Scientist: An arginine juts from a helix of our target, a DUF892 family protein from Actinomycetota, and meets two glutamates on a 65-residue minibinder.

The target: MSSAEHPDPDRLLATYLQDHRAGAAAGLALAQRCARSNEGTPLGDVLTEIAREIDEDRQALDDIMGRLDVSESQLKSLGARAGELVGRVKTNGVLTGYSPSSRVVELEGLLAGVSGKRRLWASLSATASTRPELDEAELRALFARATSQIERLEAEHDRAAASAFARAGTTP

The starting binder: SEYSPEERRAIKVAQVLLDFLDEYERSGRKLTREEAVARLRELFKAEGVENPEEEIEAFVERLFR

Modelled complex:
């Protein structure tokens, strides 16, 4: 990424939003899958609610992109960008089979995605004074919801890690 | 709520790729890049996703990096 140039801020923003839109598609698919895999459990209930919220956040991003007149005009399709992001989840660990640690890794993927989304809202907030299409109250609400999603996912991650990694037959 | 055709396709692509990862994880074997591409083509065809080569390449480039 070139740091020596002064490219058009509108083009930089469009690319940034397009990447986050792909991330939202990938994140929604992951959250929905995790919810289905844990159906009937407290974790599944949390993931179902988070998936619903992620879908609402995706719609909010689409609405914001519409107000900013940002459309898909890149050489790489939204599907290809989403596919690249799903592939990144696996590069942090190749599992030799399904295990209790698979849930830990999936929750880490969701946490990474939601953390990036929270930074998206912060980035938009930082430029809102020069962009009348951006609603600061909306961005604050989206940021707060991402914070809540992170807290809930962290709690479930820690619970999953305790379940996966605790030694059998020992006390602390 | 409604998805644009582009969004609907991207979500389905992500779902198919996650299905592949579950299958791969459960198999306990390490696939070659070529085997992964071949299997992904089968999965996309089964889900009716047309012209998936760009998506497959983007995914396997990251998976096998």
């Amino acid at each position: 990424m070139s740091s020596a140039e002064h490219p058009d801020p509108d083009r930089l923003l469009a690319t940034y939003l397009q990447d986050h839109r792909a991330g939202a598609a990938a994140g929604l698919a992951l959250a929905q899958r995790c919810a289905r895999s844990n159906e009937g459990t407290p974790l599944g209930d949390v993931l179902t609610e988070i998936a619903r919220e992620i879908d609402e956040d995706r719609q909010a991003l689409d609405d914001i992109m519409g107000r900013l007149d940002v459309s898909e005009s890149q050489l790489k399709s939204l599907g290809a960008r989403a596919g690249e992001l799903v592939g990144r989840v696996k590069t942090n660990g190749v599992l030799t089979g399904y295990s209790p640690s698979s849930r830990v890794v999936e929750l880490e993927g969701l946490l990474a995605g939601v953390s990036g989304k929270r930074r998206l809202w912060a980035s938009l907030s930082a430029t809102a004074s020069t962009r009348p299409e951006l609603d600061e109250a909306e961005l604050r609400a989206l940021f707060a919801r991402a914070t809540s999603q992170i807290e809930r996912l962290e709690a479930e991650h820690d619970r999953a890690a305790a379940s996966a990694f605790a030694r059998a037959g020992t006390t602390p | 709520s409604e998805y644009s055709p582009e969004e609907r396709r991207a979500i389905k692509v992500a779902q198919v790729l996650l299905d592949f990862l579950d299958e791969y994880e459960r198999s306990g074997r390490k696939l070659t890049r070529e085997e992964a591409v071949a299997r992904l083509r089968e999965l996309f065809k089964a889900e009716g996703v047309e012209n998936p080569e760009e998506e497959i390449e983007a995914f396997v480039e990251r998976l096998f990096r």

Colleague: Every structure and binding verdict here is computed, not measured. Each round makes swaps in the running best binder.

Scientist: What comes of glutamate 6 to tryptophan, leucine 17 to valine and glutamate 55 to threonine?

Colleague: Predicted affinity falls. Originally, Glu6 forms a salt bridge with target Arg21, Leu17 rests on target Gly83, and Glu55 hydrogen-bonds to target Ser77. The variant has no reliable placement, and no single swap can be blamed.

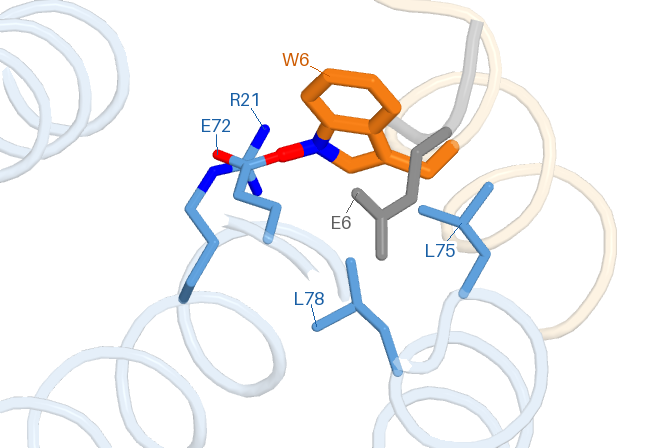
Glutamate 6 to tryptophan near target Arg21 and Leu78, with the old side chain gray, the new orange and target residues blue. In every panel, a dashed line is a polar contact in that particular model; the description keeps to bonds found in a majority of the models.

Scientist: And glutamate 55 to asparagine alone?

Colleague: The modelled interaction gets weaker. The shorter, neutral side chain may miss target Ser77, Gly79 and Ala80, though its position is uncertain.

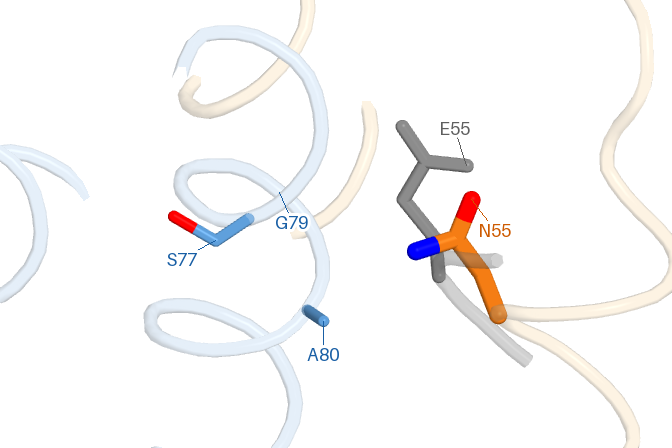
Glutamate 55 to asparagine near target Ser77, Gly79 and Ala80.

Scientist: Glutamate 2 to serine, aspartate 22 to tyrosine and threonine 32 to serine?

Colleague: Predicted affinity rises, and all three carry forward. Asp22 pairs with target Arg33 but sits near the target's negative Glu106. Tyr22 still lies against that arginine and hydrogen-bonds to the glutamate, plausibly relieving repulsion. Position 2 only grazes the target and 32 has no lasting contact, but neither can be ruled out.

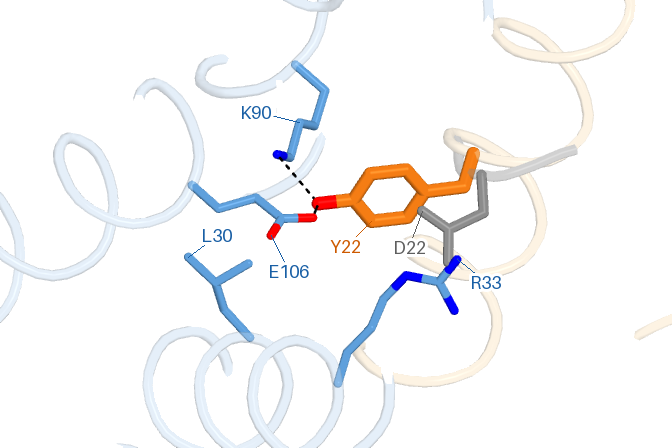
Aspartate 22 to tyrosine near target Arg33 and Glu106.

Scientist: What about arginine 62 to glutamate?

Colleague: Predicted affinity falls sharply. Arg62 lies against target Glu84, Gly87 and Arg88, despite sharing that arginine's charge. Glutamate might be repelled by target Glu84 instead, but the variant's placement is unclear.

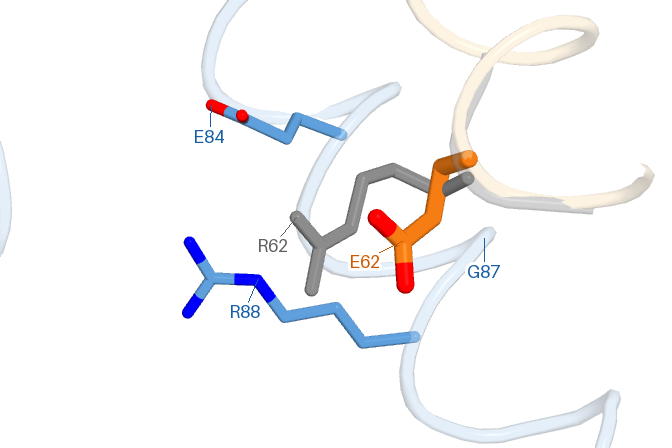
Arginine 62 to glutamate, overlaid on the earlier pose, near target Glu84 and Arg88.

Scientist: Glutamate 7 to leucine?

Colleague: That is far less likely to bind, by the model, which finds no dependable arrangement. Glu7 forms salt bridges with target Arg21 and Arg58. Leucine cannot, which probably explains the loss.

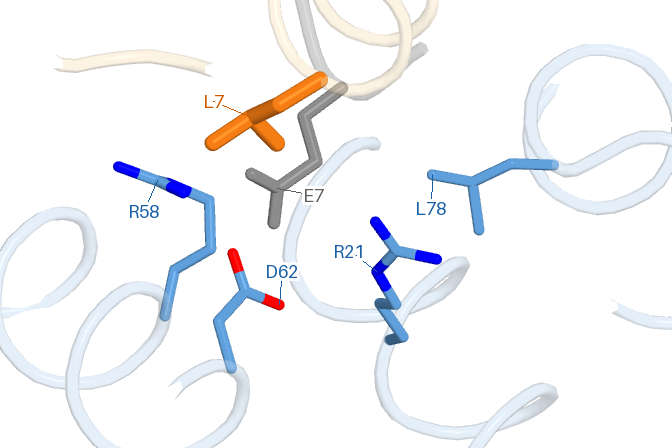
Glutamate 7 to leucine, overlaid on the earlier pose, near target Arg21 and Arg58.

Scientist: Isoleucine 11 to asparagine with leucine 21 to aspartate?

Colleague: The modelled interaction gets much weaker. Ile11 covers target Ala25 and Leu28, while Leu21 brushes target Val86. Polar replacements presumably suit these greasy surfaces poorly, though the new contacts are unresolved.

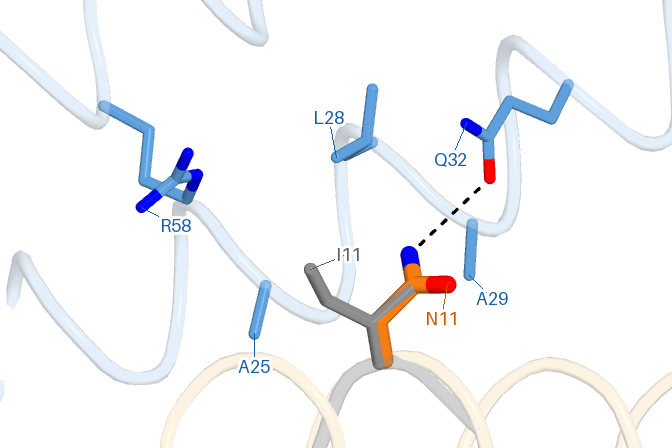
Isoleucine 11 to asparagine near target Ala25 and Leu28.

Scientist: Serine 2 to asparagine, aspartate 19 to leucine and glutamate 54 to aspartate?

Colleague: Predicted affinity decreases greatly, leaving no trustworthy pose. Leucine cannot keep Asp19's salt bridge to target Arg33, and aspartate may be too short for Glu54's hydrogen bonds to target Ser77. Ser2 has little contact to lose.

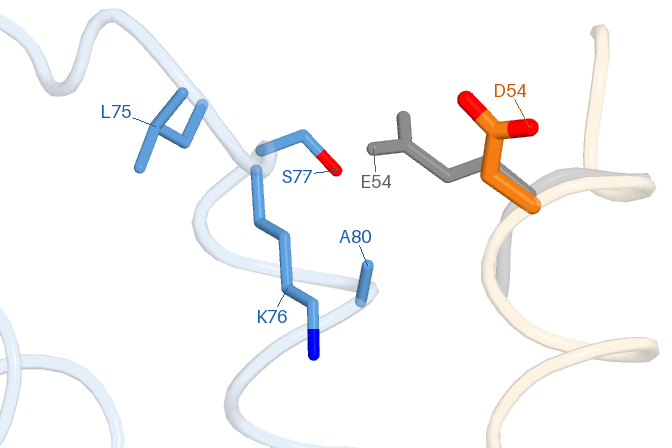
Glutamate 54 to aspartate, overlaid on the earlier pose, near target Ser77 and Ala80.

Scientist: Serine 1 to leucine?

Colleague: Predicted affinity rises sharply, giving a new running best. Serine's hydrogen bond to target Asp55 gives way to leucine lying across target Asp55, Glu56 and Gln59, and binder Ser2 gains a backbone hydrogen bond to target Arg58. Even polar residues offer carbon surfaces, and covering them may steady this loop.

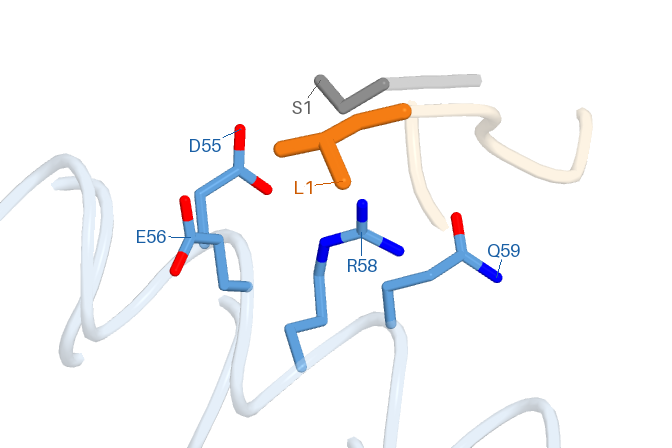
Serine 1 to leucine near target Asp55, Glu56 and Gln59.

Scientist: Glutamine 15 to alanine with leucine 21 to isoleucine?

Colleague: By the model, binding is much less likely, and the pose is uncertain. Gln15 touches target Ala29 and hydrogen-bonds to target Gln32, a bond alanine's side chain cannot make. Isoleucine, branching near the backbone, may also suit the helix less.

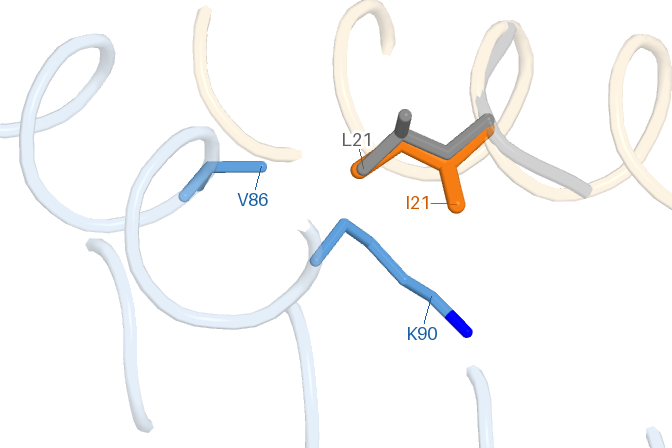
Leucine 21 to isoleucine, overlaid on the earlier pose, near target Val86 and Lys90.

Scientist: Glutamate 7 to aspartate and glutamate 54 to leucine?

Colleague: Predicted affinity falls steeply. Asp7 keeps both salt bridges. Leu54 still touches target Ala80 but loses the hydrogen bond to target Ser77, which binder Glu55 picks up. The binder's N-terminal loop also loses contacts with target Glu56 and Gln59, perhaps because the shorter acid shifts it.

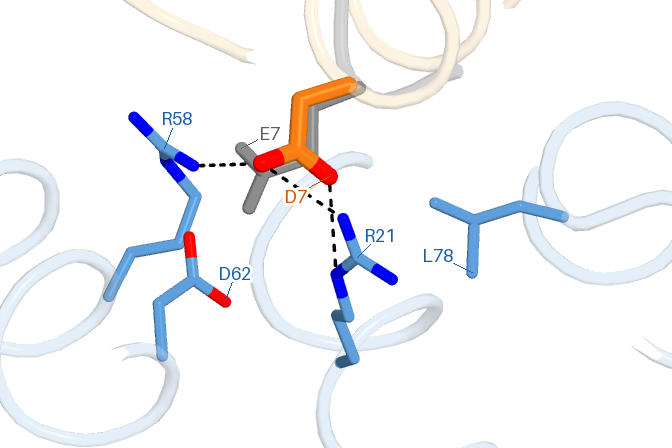
Glutamate 7 to aspartate near target Arg21 and Arg58.

Scientist: Glutamate 6 to methionine, alanine 10 to phenylalanine and leucine 21 to valine?

Colleague: The modelled interaction gets far weaker. Glu6 and Ala10 both sit against target Leu78, where phenylalanine may be too bulky. With three swaps and no credible placement, that remains a guess.

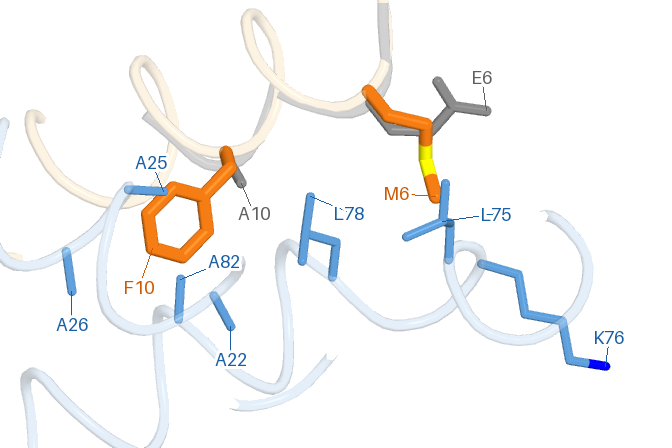
Alanine 10 to phenylalanine and glutamate 6 to methionine, overlaid on the earlier pose, near target Ala25 and Leu78.

Scientist: Leucine 21 to tryptophan with glutamate 25 to methionine?

Colleague: There is a large decrease in predicted affinity. The old residues only skim target Val86 and Val94, and the new ones cannot be placed reliably, so the contacts don't explain it.

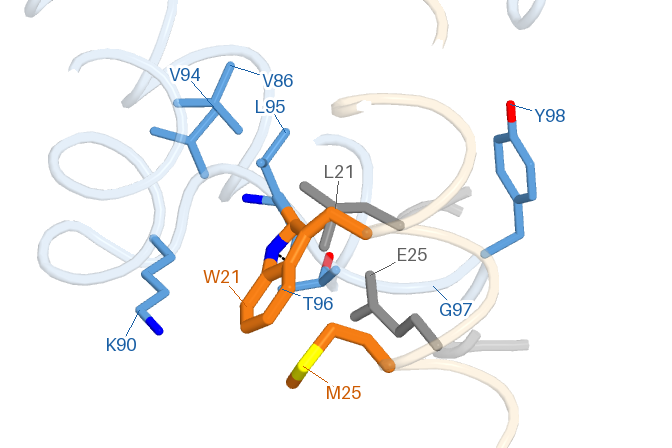
Leucine 21 to tryptophan and glutamate 25 to methionine near target Val86, Lys90 and Val94.

Scientist: Tyrosine 24 to isoleucine and glutamate 55 to tyrosine?

Colleague: The modelled interaction gets stronger, and both join the running best. Ile24 reaches target Val94, whereas Tyr24 has no consistent partner. Tyr55 covers target Ala80 as well as Gly79, and binder Asp19 gains a salt bridge to target Arg36, though some packing elsewhere is lost. Either swap may help by burying nonpolar surface.

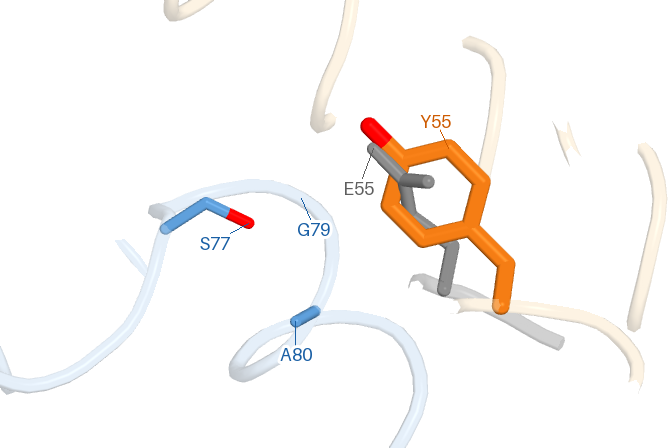
Glutamate 55 to tyrosine near target Gly79 and Ala80.

Scientist: Leucine 1 to asparagine with leucine 21 to aspartate?

Colleague: Predicted affinity falls a long way, and the pose becomes doubtful. Leu1 spans target Asp55, Glu56 and Gln59, and Leu21 now leans on target Lys90. Small polar side chains probably cannot replace that packing.

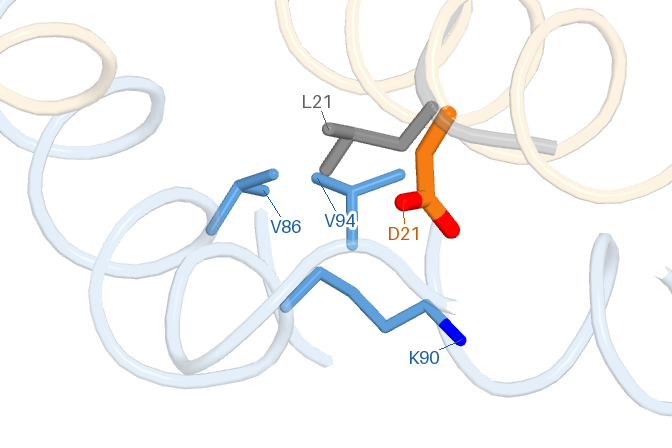
Leucine 21 to aspartate, overlaid on the earlier pose, near target Val86 and Lys90.

Scientist: Leucine 17 to alanine, leucine 18 to isoleucine and tyrosine 55 to glutamate?

Colleague: The model makes this far less likely to bind. Position 17 trades target Gly83 for Val86, while 18 and 55 keep their partners. The distant binder Ser2 loses its hydrogen bonds to target Arg58 and Gln59, suggesting a shifted fit.

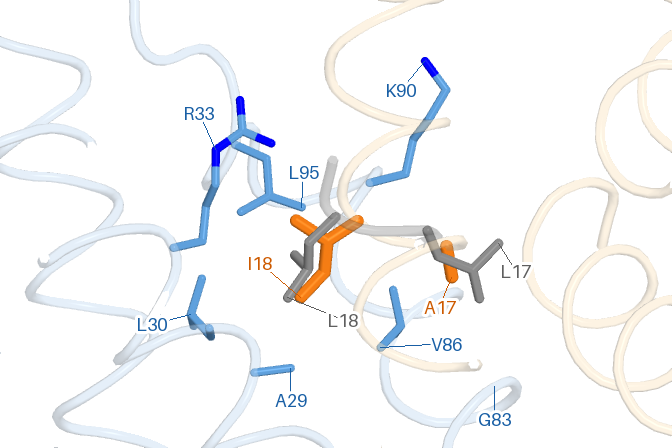
Leucine 17 to alanine and leucine 18 to isoleucine near target Leu30, Gly83 and Val86.

Scientist: Glutamate 6 to valine with alanine 10 to isoleucine?

Colleague: Predicted affinity decreases sharply. Valine cannot keep Glu6's salt bridge to target Arg21, and isoleucine may crowd target Leu78, although no convincing pose emerges.

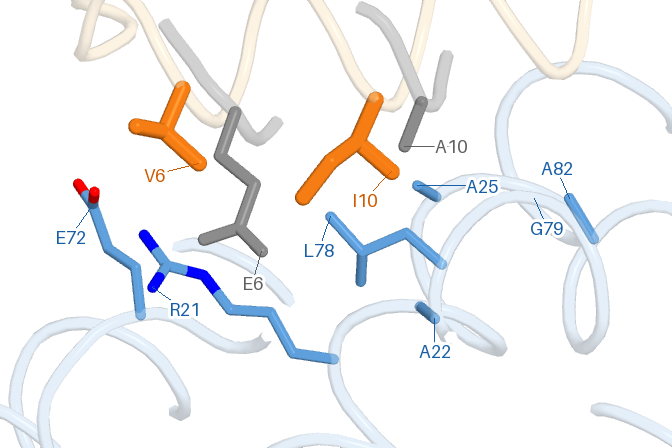
Glutamate 6 to valine and alanine 10 to isoleucine near target Arg21 and Leu78.

Scientist: Which design is best overall?

Colleague: The one carrying Leu1, Ser2, Tyr22, Ile24, Ser32 and Tyr55. Its interface is confidently modelled, and its predicted affinity is far above the starting binder's.

Its sequence: LSYSPEERRAIKVAQVLLDFLYEIERSGRKLSREEAVARLRELFKAEGVENPEEYIEAFVERLFR

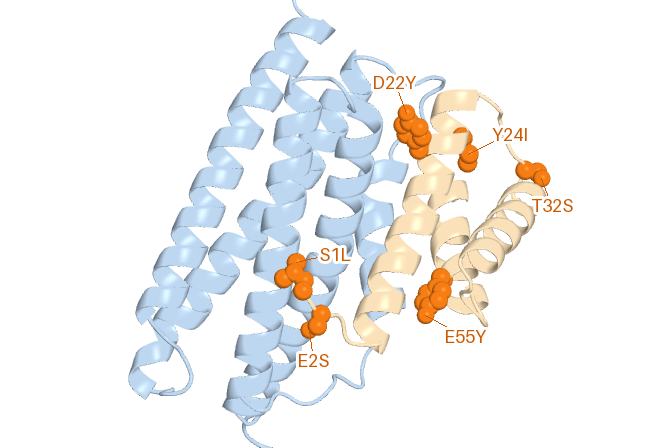
The final complex, with the target pale blue, the binder pale orange and changed side chains as orange spheres.

Scientist: So what does this target want from a binder?

Colleague: Single swaps show most clearly what the predictions favor: leucine at binder position 1 across target Asp55, Glu56 and Gln59, glutamate at 7 between target Arg21 and Arg58, and arginine at 62 against target Gly87.

Combined swaps suggest the rest. Along the binder's first helix, the predictions favor a small residue at 10, hydrophobic ones at 11, 17, 18, 21 and 24, acids at 6, 19 and 25 facing the target's positive charges, glutamine at 15 and tyrosine at 22. On its third helix, they favor Glu54 reaching target Ser77 and Tyr55 covering target Gly79 and Ala80. They argue against removing the charge at 7, reversing it at 62 or using asparagine at 55, and more tentatively against enlarging Ala10 or replacing Leu21.